The target is an AlpA family phage regulatory protein from Pseudomonadota. Its site combines an N-terminal tail with a surface formed by two helices and nearby loops.

Target sequence: MQTAPFTTSSEARATTSATTSSGALAATSPIRLLMLPAVLERVTISRSGWYIGIREGRYPAPVRLSPRRVAWRESDINRLIQQLAAE

The starting binder is a nanobody: QVQLVESGGGLAQAGGSLRLSCAASGRTSSTKVMAWFRQPPGKEREFVAAGQLLFNTAYYADSVKGRFTISRDNAKNTVYLQMNSLKPEDTAVYYCAASRGLGVYREGDYDYWGQGTQVTVSS

Folding the sequences together gives this model.
């Protein structure tokens, strides 16, 4: 049994870019980051509704790129859409 | 169809530490959030911490931030609550909860509950 930590929303959950340390097998799909306009287009949710959902823990926390810039992992957005479509 | 069993509760001194475990069994693949709530004596049950398993993100009540850490095993069947710098105010029955939905903070978001484990912190 192994223990894995969760990441708080303020600390960003992922690396900001896909850098593999182990070679080609691990790097088959680069991490893509989406800025807010692309996220909102895909989830079809208003900006205010999006941030309310993040605050309530229903939507993925952003990756912080700088003190004033955030982005979201595309994989998290895809997982969210799959979950919402299954509901 | 998910059973949750808490363990690791007990007596601690103020400033001490305890580690709670919550083992999940049954149809755990649909579980999206696992959380800890607590019920202090004579008070309503309140949110403590949660792991959003779909996004691998932890959430904490303000009263425990910096002192408690939620974590999980790689199989995502067991969630832990490491409780450091314990205070008498942390005395409560601690409950593990699991949800098939995405909500984190409300008791009503959770579909499955454990029976609870007592944590008592002496001054």
């Amino acid at each position: 049994m192994q223990t894995a930590p969760f990441t708080t929303s303020s600390e960003a959950r992922a690396t900001t870019s896909a850098t593999t340390s182990s070679g080609a097998l691990a790097a088959t799909s680069p991490i893509r980051l989406l800025m807010l306009p692309a996220v909102l287009e895909r989830v079809t949710i208003s900006r205010s509704g999006w941030y309310i959902g993040i605050r309530e823990g229903r939507y993925p926390a952003p990756v912080r790129l700088s003190p004033r810039r955030v982005a979201w992992r595309e994989s998290d957005i895809n997982r969210l859409i799959q979950q919402l479509a299954a509901e | 169809q998910v059973q949750l069993v808490e363990s690791g509760g007990g007596l601690a001194q103020a400033g001490g530490s305890l580690r709670l475990s919550c083992a999940a069994s049954g149809r755990t693949s649909s579980t999206k959030v696992m959380a800890w709530f607590r019920q202090p004596p004579g008070k309503e049950r309140e949110f403590v911490a949660a792991g959003q398993l779909l996004f691998n993100t932890a959430y904490y009540a303000d009263s425990v931030k910096g002192r408690f850490t939620i974590s999980r095993d790689n199989a995502k069947n067991t969630v832990y609550l490491q409780m450091n710098s314990l205070k008498p105010e942390d005395t409560a029955v601690y409950y593990c909860a699991a949800s098939r939905g995405l909500g984190v903070y409300r008791e009503g978001d959770y579909d499955y509950w454990g029976q609870g484990t007592q944590v008592t912190v002496s001054s």

Numbering runs sequentially along each chain, without an antibody scheme. All structures and outcomes here are computed predictions, with no experiment to confirm them.

At the start, the binder's CDR2 loop and framework lie along the target's tail, while CDR2 and CDR3 meet the folded surface.

The first round swaps binder Gln52 to Arg and Tyr59 to Ile, and the binder is predicted to bind far less tightly. Both CDR2 residues originally meet target Gly57, the glutamine through a hydrogen bond to its backbone and the tyrosine by packing. The variant cannot be placed reliably, and neither swap can be blamed alone.

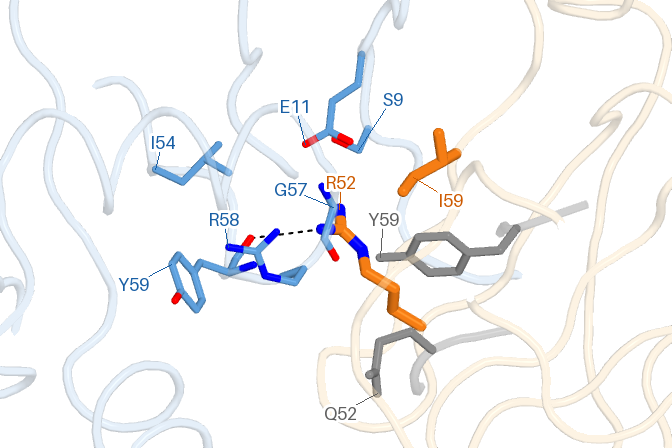
Gln52 to Arg and Tyr59 to Ile (old side chains gray, new orange), with target Ile54, Gly57 and Arg58 in blue. In every panel, a dashed line is a polar contact in that particular model; the description keeps to bonds found in a majority of the models.

With Leu102 to Ile and Gly103 to Thr in CDR3, the binder's hold is expected to loosen. Leu102 rests against target Arg58 and Gln83, and Gly103 grazes Arg58. Two beta-branched residues may restrict the loop's shape, though their contacts are uncertain.

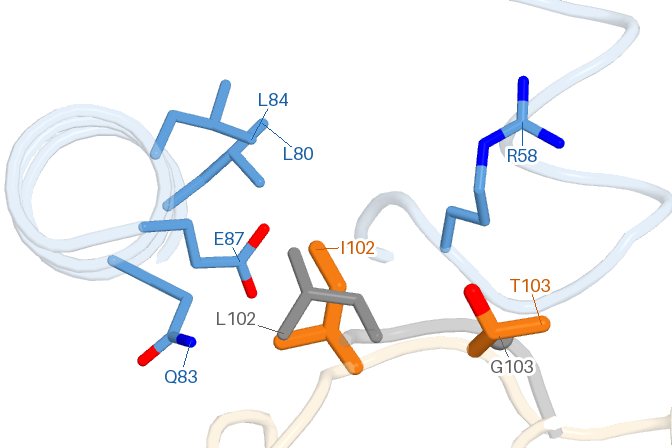
Leu102 to Ile and Gly103 to Thr, with target Arg58 and Gln83.

For Phe55 to Tyr with Asn56 to Leu in CDR2, predicted binding is sharply down. Phe55 sits among target Tyr59, Pro60, Asp76 and Leu80, while Asn56 pairs backbones with target Thr7. Either patch could be disturbed, but no dependable arrangement emerges to show which.

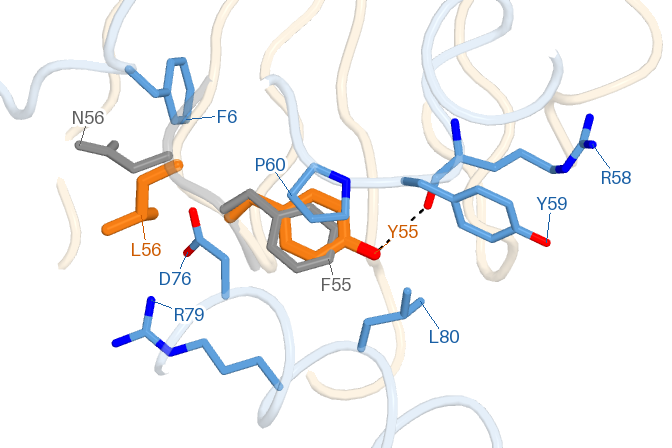
Phe55 to Tyr and Asn56 to Leu, with target Phe6, Tyr59, Pro60 and Asp76.

With Ser99 to Arg in CDR3, the modelled binder appears to bind more tightly. Neither side chain keeps a steady contact with the target, but binder Val104 gains a backbone hydrogen bond to target Glu56. The arginine may therefore act indirectly, by settling the loop. This design becomes the running best.

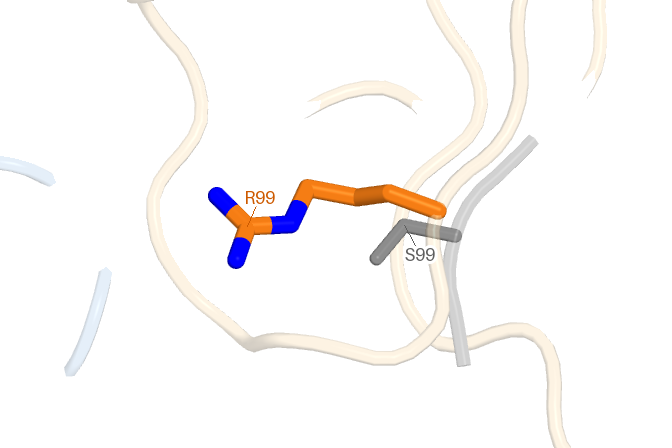
Ser99 to Arg, with no target residue near enough to draw.

Once Phe55 is swapped to Glu, the predicted hold loosens greatly, and the binder has no clear placement. A likely reason is that a carboxylate replaces the ring's packing against target Tyr59, Pro60 and Leu80, and brings negative charge close to target Asp76.

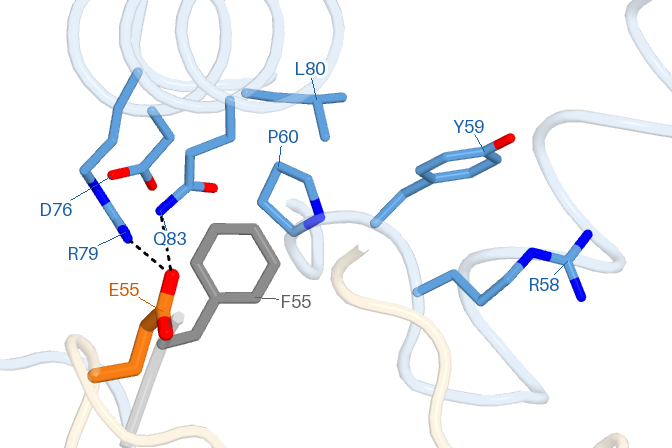
Phe55 to Glu, with target Tyr59, Pro60, Asp76 and Leu80.

The next round pairs Arg100 to Gly with Tyr105 to Ile in CDR3, and computed binding is down. Position 100 still brushes target Gln83, and isoleucine lies against target Glu56 as tyrosine did. The visible loss is elsewhere, as Lys32 in the binder's CDR1 leaves Gln83, and it cannot be assigned to either swap.

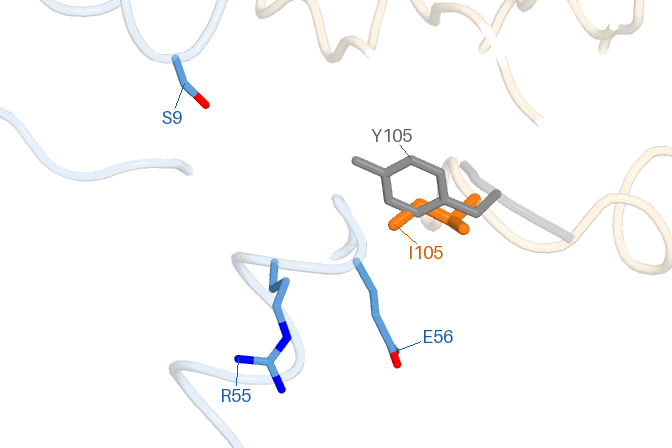
Tyr105 to Ile, with target Ser9, Arg55 and Glu56.

With Gln52 to His and Tyr105 to Ile, the binder is predicted to bind much less tightly. The original residues meet target Gly57 and Glu56 respectively, and the new contacts are unresolved. Ile105 still allowed a defined complex in the previous round, which casts suspicion on histidine without isolating it.

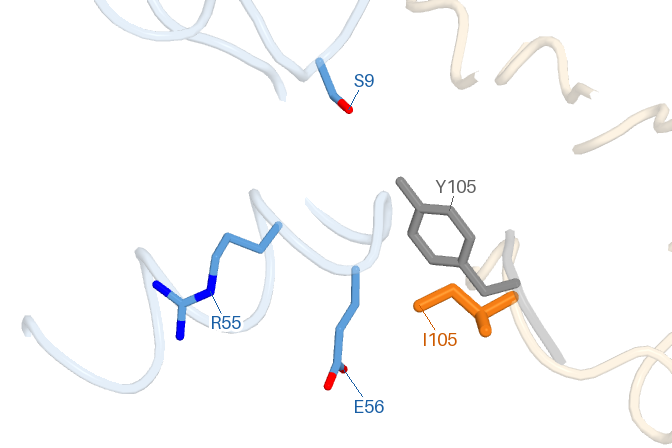
Tyr105 to Ile laid onto the earlier pose, with target Arg55 and Glu56.

Given Phe55 to Ser and Arg100 to Lys, the hold is expected to loosen severely. No trustworthy complex results. Arg100 only skims target Gln83, so the likelier cause is that a small, polar serine cannot fill the space Phe55 occupies.

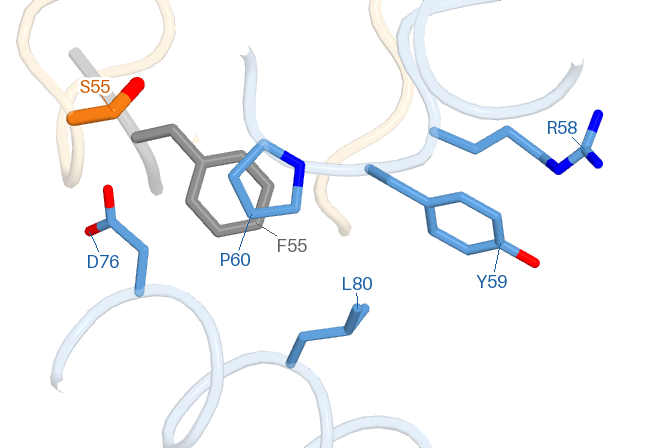
Phe55 to Ser, with target Tyr59, Pro60 and Leu80.

For Gln52 to Leu with Thr57 to Asn in CDR2, predicted binding is up. Leu52 trades the hydrogen bond to target Gly57 for packing, plausible against a residue with no side chain in the way. Where Thr57 leaned on target Ser9, Asn57 rests against target Ala61 and hydrogen-bonds to its backbone.

Other contacts follow. Binder Tyr59 bonds to the backbone of target Ile54, framework Ile70 pairs backbones with target Phe6, and framework Ser71 meets target Pro5. Both swaps join Arg99 in the running best, and they share the credit.

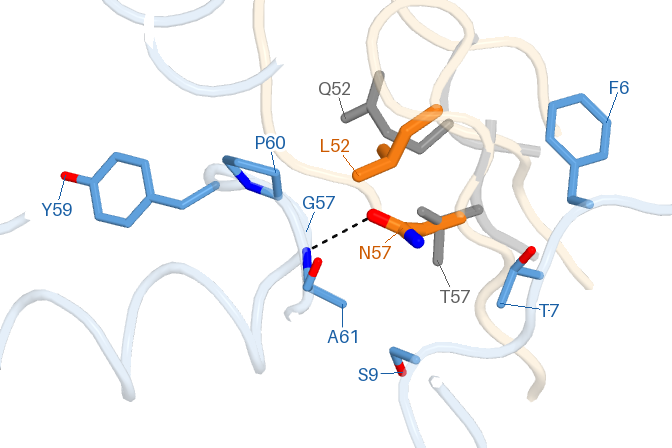
Thr57 to Asn and Gln52 to Leu, with target Ser9, Gly57 and Ala61.

With Gly51 to Thr in CDR2, the modelled binder appears to bind less tightly. Glycine's faint contact with target Phe6 disappears and the binder shifts. Its Asn57 picks up target Tyr59 and Pro60, but its Leu53 and Asn56 leave Phe6, and Asn56 loses its backbone bond to target Thr7. The loop may need glycine's small size or flexibility to lie along the tail.

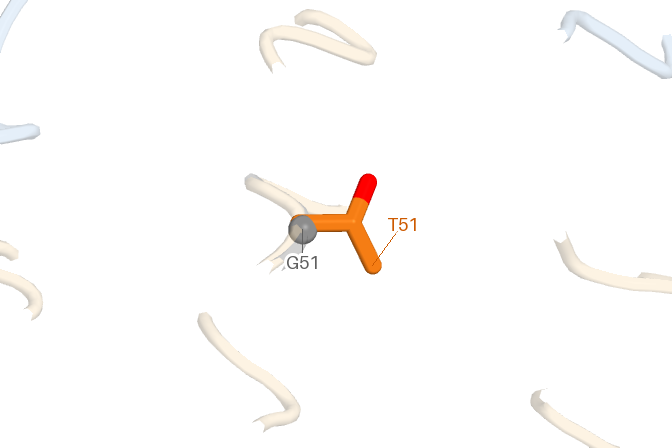
Gly51 to Thr, with the old binder laid onto the new pose and no target residue near enough to draw.

When Leu52 goes to Ser and Asn57 to Arg, the predicted hold loosens markedly. Serine gives up target Gly57 and only grazes Phe6, while arginine still touches target Ala61 but without the hydrogen bond. Binder Ala58 also loses target Phe6 and Thr7, and binder Tyr59 loses its bond to target Ile54, suggesting that the disruption spreads along CDR2.

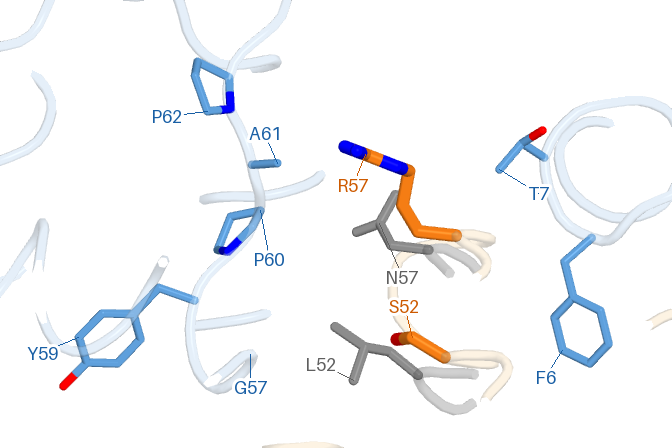
Asn57 to Arg and Leu52 to Ser, with target Phe6, Gly57 and Ala61.

For Phe55 to Tyr on its own, computed binding is down. The ring keeps the same neighbours, but binder Leu54 and Leu102 lose target Gln83, and binder Val104 loses target Gly57. Making room for the hydroxyl may ease the surrounding loops off the surface.

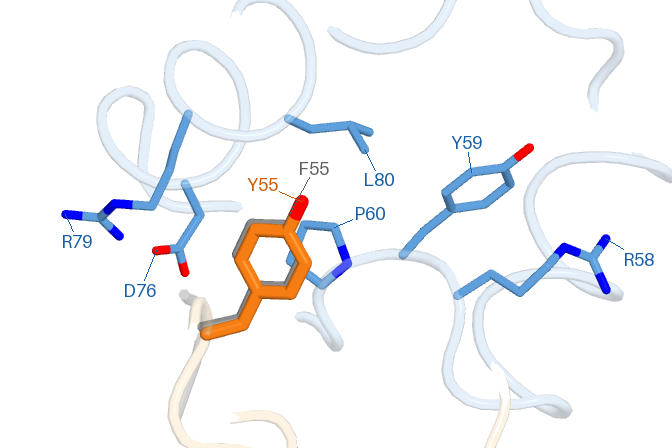
Phe55 to Tyr, with target Tyr59, Pro60, Asp76 and Leu80.

With Leu52 to Asn, the binder is predicted to bind far less tightly. Asparagine hydrogen-bonds to the backbone of target Gly57, as glutamine once did, yet the contacts recently gained by binder Tyr59, Ile70 and Ser71 vanish. Since leucine and asparagine are similar in size, this round suggests that nonpolar packing is worth more here than a hydrogen bond.

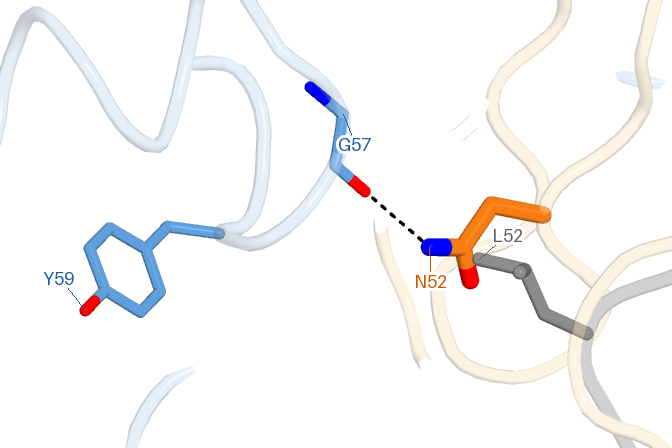
Leu52 to Asn, with target Gly57 and Tyr59.

If Leu52 is swapped to Phe, the hold is expected to loosen greatly. The binder finds no convincing position, perhaps because the larger, rigid ring cannot fit against target Gly57. Being hydrophobic does not seem to be enough.

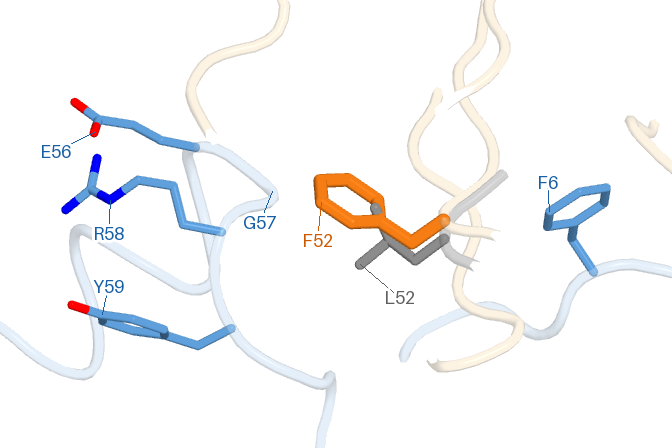
Leu52 to Phe, with target Phe6, Gly57 and Tyr59.

For Gly101 to Arg in CDR3, predicted binding is about flat. Glycine just reaches target Glu87, but arginine forms no lasting contact despite its complementary charge. Binder Val104 loses its packing on target Gly57 at little apparent cost, and the running best stays unchanged.

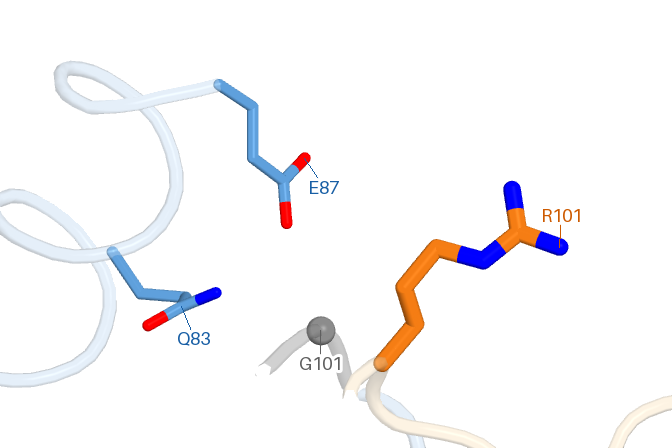
Gly101 to Arg, with target Gln83 and Glu87.

With Phe55 to Thr, the modelled binder appears to bind much less tightly. Threonine sits against target Asn78 and Ile81, away from the ring's pocket, and the binder shifts. Its Lys32 moves from target Gln83 to Glu41, Arg42 and Thr44, while its Leu52 and Leu54 lose target Gly57 and Gln83. The phenyl ring probably anchors the whole arrangement.

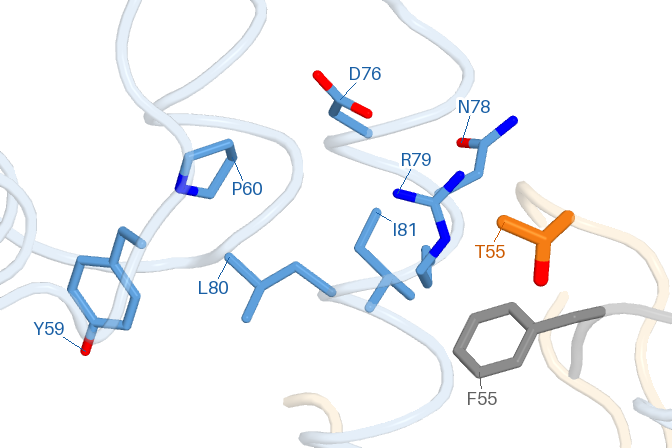
Phe55 to Thr, with target Tyr59, Pro60, Asn78 and Ile81.

The best design overall carries Gln52 to Leu, Thr57 to Asn and Ser99 to Arg. It is predicted to bind far better than the starting design, with moderate confidence in its modelled interface.

Final sequence: QVQLVESGGGLAQAGGSLRLSCAASGRTSSTKVMAWFRQPPGKEREFVAAGLLLFNNAYYADSVKGRFTISRDNAKNTVYLQMNSLKPEDTAVYYCAARRGLGVYREGDYDYWGQGTQVTVSS

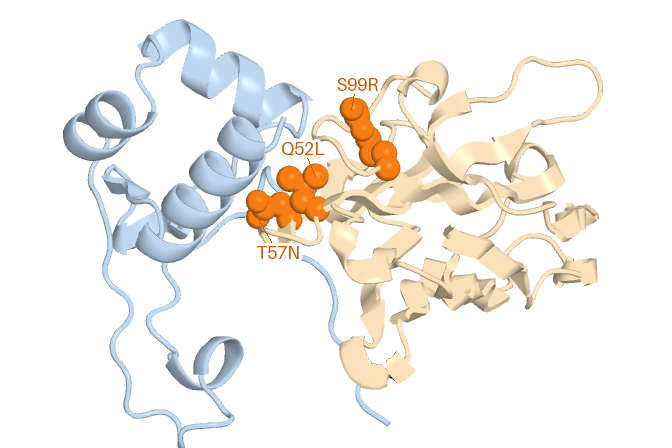
The final complex, target pale blue and binder pale orange, with side chains that differ from the start as orange spheres.

Against this target, the predictions favor an interface centred on CDR2. Binder Phe55 fills the pocket of target Tyr59, Pro60, Asp76 and Leu80. A medium-sized aliphatic residue, Leu52, covers target Gly57, and Asn57 offers a short amide to the backbone of target Ala61. Along the tail, binder Asn56, Ala58, Ile70 and Arg72 supply backbone hydrogen bonds and surround target Phe6. In CDR3, Leu102 through Tyr105 meet target Glu56 to Arg58 and Gln83, apparently with indirect help from Arg99.

The predictions also favor keeping glycine at binder position 51, avoiding polar or aromatic side chains at 52, and avoiding small polar or acidic ones at 55, where even tyrosine's added hydroxyl carries a cost.